Scientist: The target is thiol reductase thioredoxin from Gracilibacillus: MNEFGSIYYQEDLDHLIQNHTLSLLFVSQKNCSVCQSLLPLIKQVMQKYPMVKLGYIRADQFPSIAGIYSIFTAPAVLFFVEGKEYFRDVRFVPIQAFSEKVNKIYSHFY

The starting nanobody, numbered sequentially, is: QVQLVESGGGLVQPGRSLRLSCAASGYTSDVIIMAWYRQAPGKQRELVASISSRGRTNYADSVKGRFTISRDNGKNTVYLQMNSLKPEDTAVYYCNVFPSDYWGQGTQVTVSS

Co-folded model of the target and the binder:
Amino acid sequence: MNEFGSIYYQEDLDHLIQNHTLSLLFVSQKNCSVCQSLLPLIKQVMQKYPMVKLGYIRADQFPSIAGIYSIFTAPAVLFFVEGKEYFRDVRFVPIQAFSEKVNKIYSHFY
Amino acid sequence: QVQLVESGGGLVQPGRSLRLSCAASGYTSDVIIMAWYRQAPGKQRELVASISSRGRTNYADSVKGRFTISRDNGKNTVYLQMNSLKPEDTAVYYCNVFPSDYWGQGTQVTVSS
């Protein structure tokens, strides 16, 4: 099953991004109701794209993430291709537009 | 400003070859995918080939085995080697890059006896 793995350390984050062709990072925060509502919707979309590796970060449990990827608000969804950031959606994630962006790049590889 | 400049088109006989190039400039972020599209008169623009920064390629079925896409990441330039050209390859060929949505002016390829 294509599930989000929790990430607490830089080494595991680097592995997710650099060692997989496609990866997606979901960044949430403590006490974030918008994050709690969004995550199930992202999970549902990503079931269509099983080759995308999924990572989950609570920014309060991994505080350096803000400086490393310029993430200053939650939720944030970052999508990486071959170790490089391809797109991000922050705060308000339009699910249909998100799904279309994922599908476009996924189709190049799969 | 982002600019895409295609070159290398022309009029050739069937069975001949052409090499297209496209230089991309003005980007502030990484160019992830570089691609060639084509549009024949009265038809929709279609993907011909694309290539990732690590060299992973994708081809339309109609050009597999005849066309080869390549890129020079140091110059942000993409190439399309078109061998065994057929009249049905006649089109305006456009360069495009992902994730941006910029298009060049295109270069005409005409394959005619």
């Amino acid at each position: 099953m294509n599930e989000f793995g929790s990430i607490y350390y830089q080494e595991d984050l680097d592995h997710l991004i650099q060692n997989h062709t496609l990866s997606l990072l979901f960044v949430s925060q403590k006490n974030c109701s918008v994050c709690q509502s969004l995550l199930p919707l992202i999970k549902q979309v990503m079931q269509k794209y099983p080759m995308v590796k999924l990572g989950y970060i609570r920014a309060d449990q991994f505080p350096s993430i803000a400086g490393i990827y310029s993430i200053f608000t939650a939720p944030a969804v970052l999508f990486f291709v071959e170790g490089k950031e391809y797109f991000r959606d922050v705060r308000f994630v339009p699910i249909q537009a998100f799904s279309e962006k994922v599908n476009k790049i996924y189709s190049h590889f799969y | 400003q982002v600019q895409l400049v295609e070159s290398g088109g022309g009029l050739v006989q069937p069975g001949r070859s052409l090499r297209l190039s496209c230089a991309a400039s003005g980007y502030t972020s990484d160019v992830i995918i570089m691609a060639w599209y084509r549009q024949a008169p009265g038809k929709q623009r279609e993907l011909v080939a694309s290539i990732s920064s690590r060299g992973r390629t994708n081809y339309a079925d109609s050009v597999k085995g005849r066309f080869t896409i390549s890129r020079d990441n140091g110059k942000n330039t993409v190439y399309l080697q078109m061998n065994s050209l057929k009249p049905e390859d006649t089109a305006v060929y456009y360069c495009n890059v992902f994730p941006s949505d910029y298009w060049g002016q295109g270069t005409q390829v005409t394959v005619s006896s």

Colleague: All structures and effects on binding here come from computation rather than measurement.

Scientist: The first step changes the binder's D to Y at position 30, S to T at 50 and S to G at 52. What do the original residues touch?

Colleague: D30 rests against target K84, S50 hydrogen-bonds to target H108, and S52 bonds to target E82 beside F109. The variant ranks worse, with no reliable binding arrangement. Disturbing the serines' bonds may be the cost.

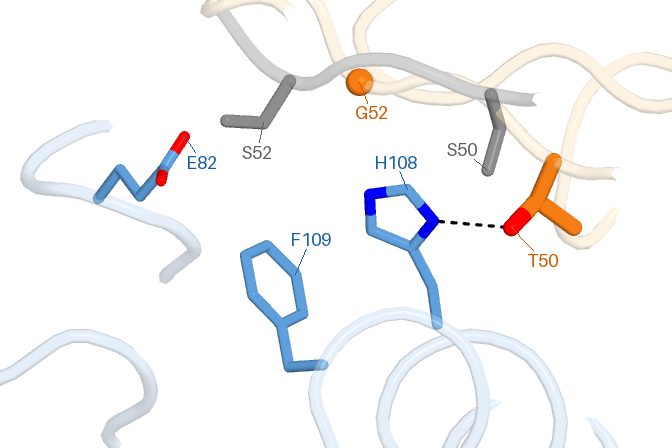
S to G at 52 and S to T at 50 near target E82, H108 and F109, with old side chains gray, new ones orange and target residues blue. These views use one predicted model apiece and draw its polar contacts as dashes; some don't hold up in repeat predictions, and the text doesn't count them.

Scientist: Back on the parent, what about D to N at 30, S to E at 50 and F to Y at 98?

Colleague: Besides the K84 and H108 contacts, this involves F98, which lies against target Y86 and K104. Predicted binding is much weaker. The placement is uncertain, so no mutation can be singled out.

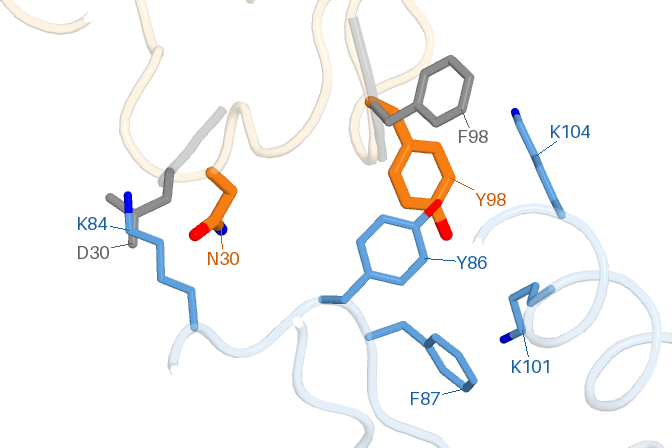
F to Y at 98 and D to N at 30, overlaid on the parent's pose near target K84, Y86 and K104.

Scientist: And S to D at 50 with T to S at 57?

Colleague: S50 bonds to target H108, while T57 has no lasting contact. The pair ranks far worse and yields no dependable pose. I suspect the carboxylate, since position 50 is the one touching the target.

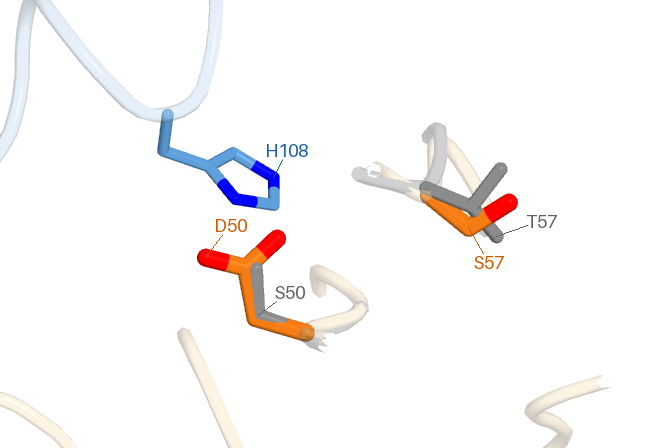
S to D at 50 and T to S at 57, overlaid on the parent's pose near target H108.

Scientist: Next is I to M at 51 with R to L at 56.

Colleague: I51 makes no steady contact; R56 lies against target F109 and hydrogen-bonds to its backbone. Predicted affinity is essentially unchanged, so the parent stays. Leucine loses the bond but keeps the packing, which may matter more, and binder R54 gains a bond to target Q18's backbone.

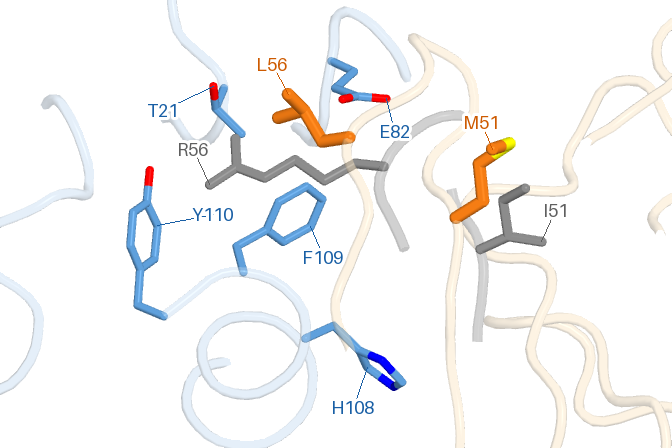
R to L at 56 and I to M at 51 near target E82, H108 and F109.

Scientist: What about I to N at 33, I to Q at 51 and N to H at 58?

Colleague: I33 nestles against target I105, H108 and F109, I51 has no regular partner, and N58 grazes target S107 and H108. This ranks about the same and isn't kept. However, the binder docks differently, with N33 bonding to target S6's backbone, so the tie says little about the original site.

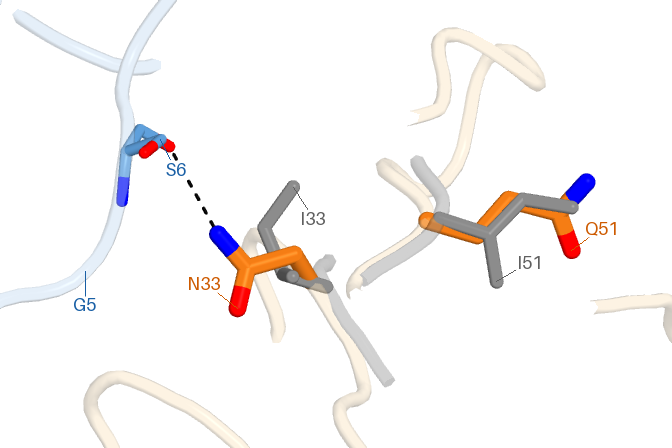
I to N at 33 and I to Q at 51 near target G5 and S6, with the old binder overlaid on the new pose.

Scientist: And S to T at 50 with S to G at 53?

Colleague: These serines hydrogen-bond to target H108 and E82, respectively. Replacing them is predicted to weaken binding, and the pose is unresolved. Threonine's branch might crowd H108, or glycine might loosen the loop.

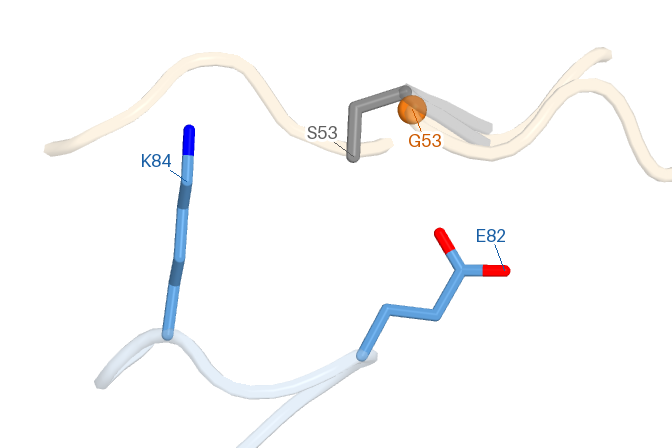
S to G at 53 near target E82 and K84.

Scientist: How about R to L at 54 and F to V at 98?

Colleague: R54 touches target E82 and hydrogen-bonds with it; F98 leans on target Y86 and K104. Predicted binding is stronger, making this the new parent. L54 retains the packing and its own backbone bond to E82. V98 and I33 now bond to Y86 through their backbones, and S52 does likewise to target H108. A smaller residue at 98 may allow a closer approach, though the mutations aren't tested separately.

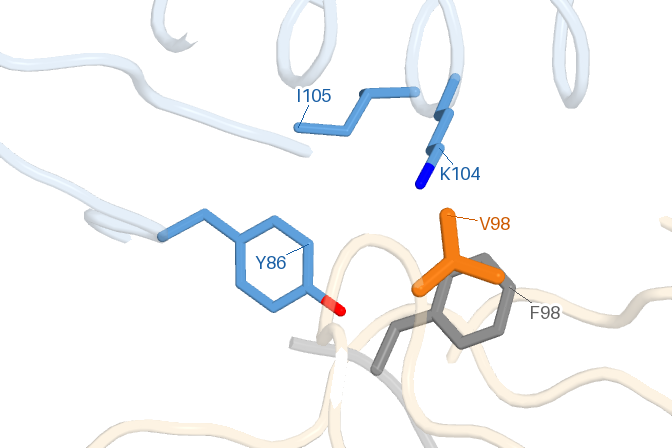
F to V at 98 near target Y86, K104 and I105.

Scientist: What does N to H at 58 do alone?

Colleague: In this parent, N58 sits against target H108. Predicted affinity decreases sharply. Histidine still touches H108, but binder L54 loses its backbone bond to target E82. Perhaps the rigid ring displaces the loop.

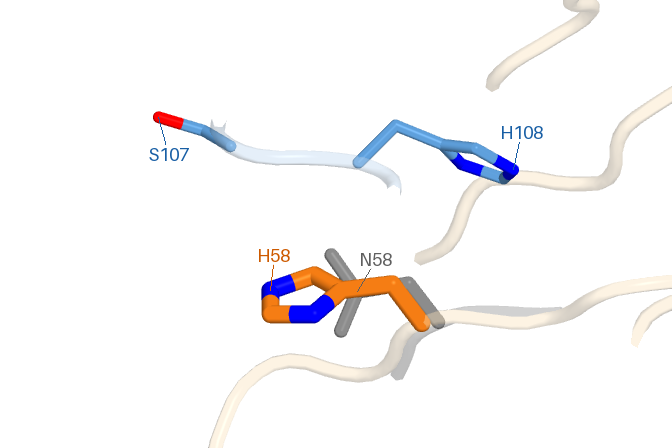
N to H at 58 near target S107 and H108.

Scientist: Then I to Y at 51 and R to Y at 56?

Colleague: I51 just brushes target H108. R56 bonds to H108 through its own backbone and still engages target F109. The variant is predicted to bind far worse, without a trustworthy pose. The bulky rings may not fit this loop.

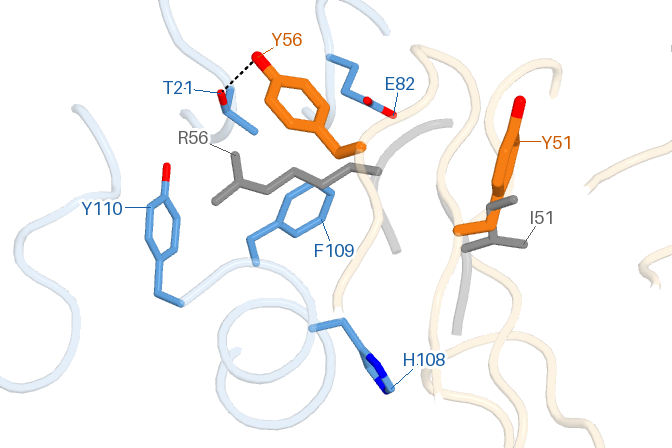
R to Y at 56 and I to Y at 51 near target E82, H108 and F109.

Scientist: Take S to R at 29, I to M at 33 and R to G at 56.

Colleague: S29 has no stable contact, I33 packs among target Y86, I105, H108 and F109, and R56 covers F109. The combination ranks much worse. M33 misses I105, G56 abandons F109, and binder I32 and P99 lose target V81 and Y86, respectively. Thinner hydrophobic packing is a plausible cause.

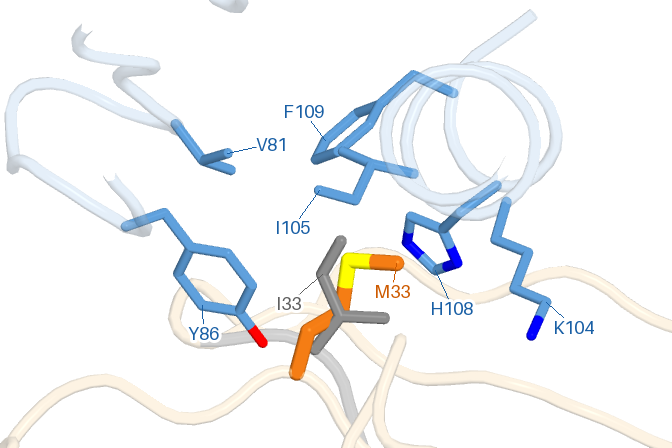
I to M at 33 near target Y86, I105, H108 and F109.

Scientist: What about S to H at 50, R to V at 56 and V to F at 98?

Colleague: S50 holds target H108, R56 lies on F109, and V98 engages Y86 and K104. Predicted binding is far weaker, with no clear pose. Added bulk at 50 or 98 could be responsible, as could losing arginine's reach.

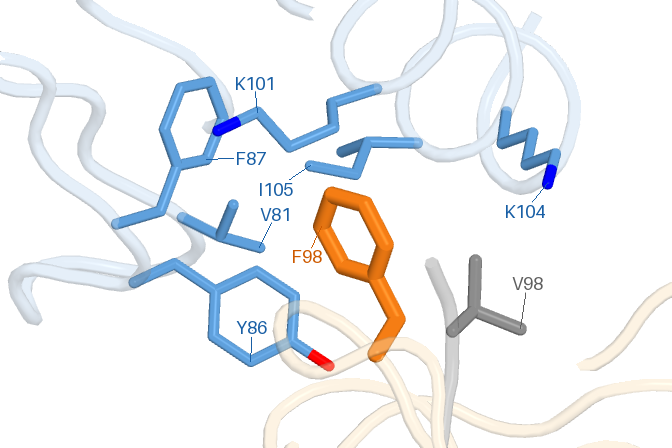
V to F at 98, overlaid on the parent's pose near target Y86, K104 and I105.

Scientist: And P to A at 99?

Colleague: P99 touches target Y86, K101, K104 and I105. Alanine is predicted to strengthen binding greatly and is carried forward. It keeps K101 and I105, while binder I33 loses its bond to Y86 and its contact with I105. The contacts don't explain the gain; removing proline's backbone constraint might.

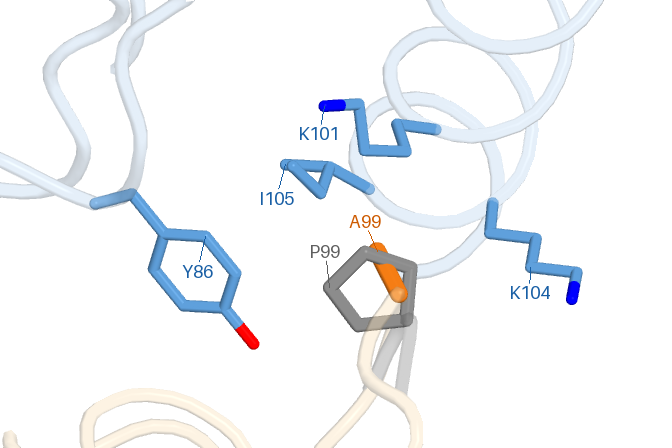
P to A at 99 near target Y86, K101, K104 and I105.

Scientist: From there, S to A at 50 and N to T at 58?

Colleague: Both original residues touch target H108, with S50 supplying a hydrogen bond. Together the mutations rank far worse. T58 forms bonds to H108, but A50 hardly reaches it, suggesting that the new bonds cannot replace the serine's.

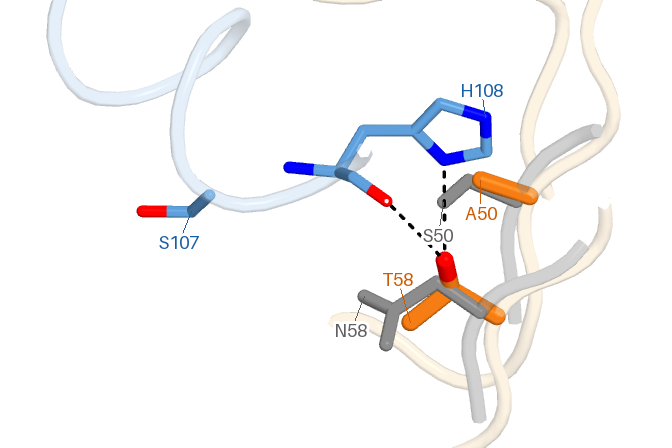
N to T at 58 and S to A at 50 near target S107 and H108.

Scientist: Next come M to V at 34, S to Y at 53 and N to K at 58.

Colleague: M34 has no consistent contact, S53 now only skims target E82, and N58 rests on target H108. Predicted affinity increases, and this becomes the parent. V34 stays off the target. Y53 bonds to E82 through its backbone and lies against target K84, while K58 keeps H108 and bonds to target S107's backbone. Longer reach at either position may help, but the credit can't be divided.

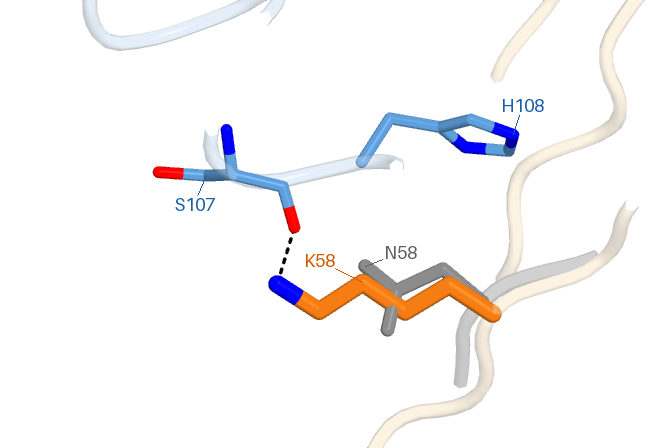
N to K at 58 near target S107 and H108.

Scientist: What does S to D at 50 do by itself?

Colleague: S50 still hydrogen-bonds to target H108. The mutant is predicted to bind much worse. Aspartate also bonds to H108, but binder S52 loses its backbone bond there. A larger, charged group probably fits this spot poorly.

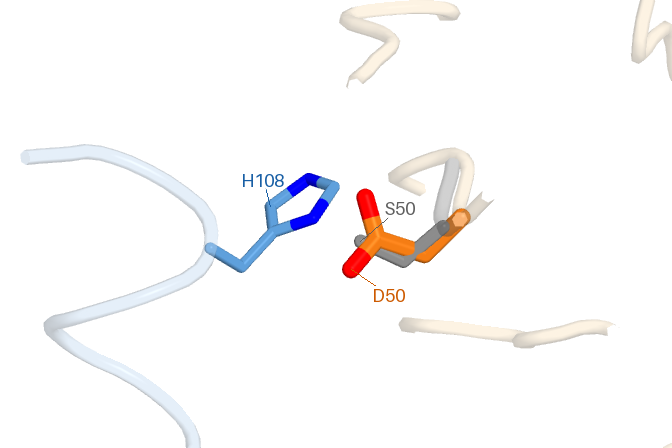
S to D at 50 near target H108.

Scientist: And the opposite charge, S to R at 50?

Colleague: It replaces that same H108-bonded hydroxyl, and it ranks far worse. Arginine bonds to target H108 and the backbone of S107, so extra bonds aren't enough. Crowding or burying a charge could explain both results.

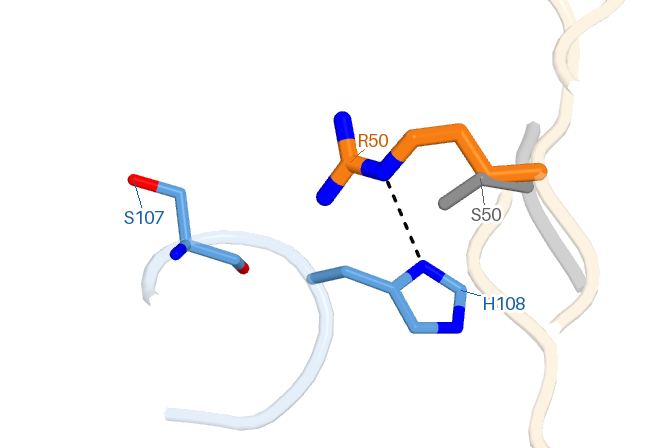
S to R at 50 near target S107 and H108.

Scientist: What about L to V at 54 and K to F at 58?

Colleague: L54 engages target E82, and K58 spans target S107 and H108. Predicted binding is weaker. V54 preserves the E82 contacts, but F58 makes only glancing contact and binder S52 loses its backbone bond to H108. That points tentatively to position 58.

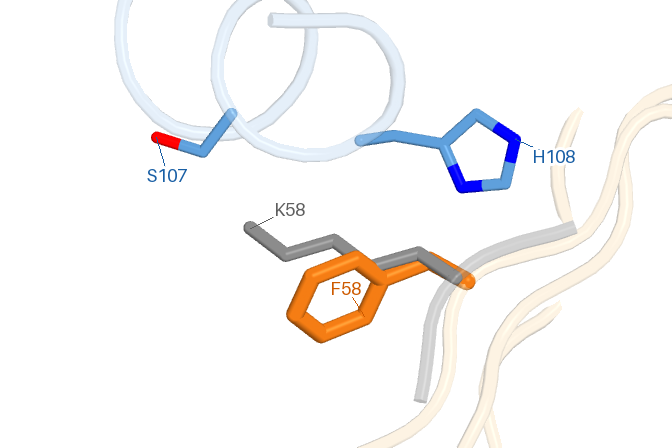
K to F at 58 near target S107 and H108.

Scientist: Which design comes out best overall?

Colleague: The one carrying V34, Y53, L54, K58, V98 and A99. It ranks far better than the start, with a confidently predicted interface: QVQLVESGGGLVQPGRSLRLSCAASGYTSDVIIVAWYRQAPGKQRELVASISYLGRTKYADSVKGRFTISRDNGKNTVYLQMNSLKPEDTAVYYCNVVASDYWGQGTQVTVSS

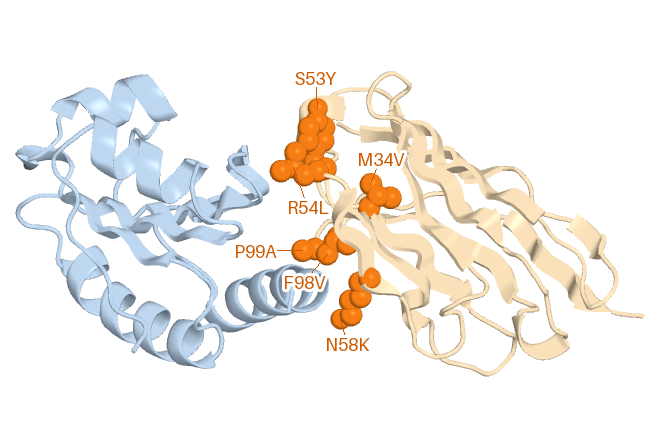
The final complex, with the target pale blue, the binder pale orange and side chains that differ from the start as orange spheres.

Scientist: So what does this target want from a binder?

Colleague: The predictions favor hydrophobic cover over the target's strand residues V81 and Y86 and helix residues H108 and F109, supplied by binder I32 and I33. Around H108, they favor small, hydrogen-bonding serines at binder positions 50 and 52, a side chain at 56 long enough to lie on F109, and flexible lysine at 58. Binder Y53 and L54 offer backbone bonds to target E82, while compact V98 and A99 suit the helix around target K104 and I105.

They argue against replacing S50, especially with a charged residue, against rings at 58, and against proline at 99. Bulk at 98 and glycine or tyrosine at 56 also look unfavorable, though that evidence comes only from combined mutations.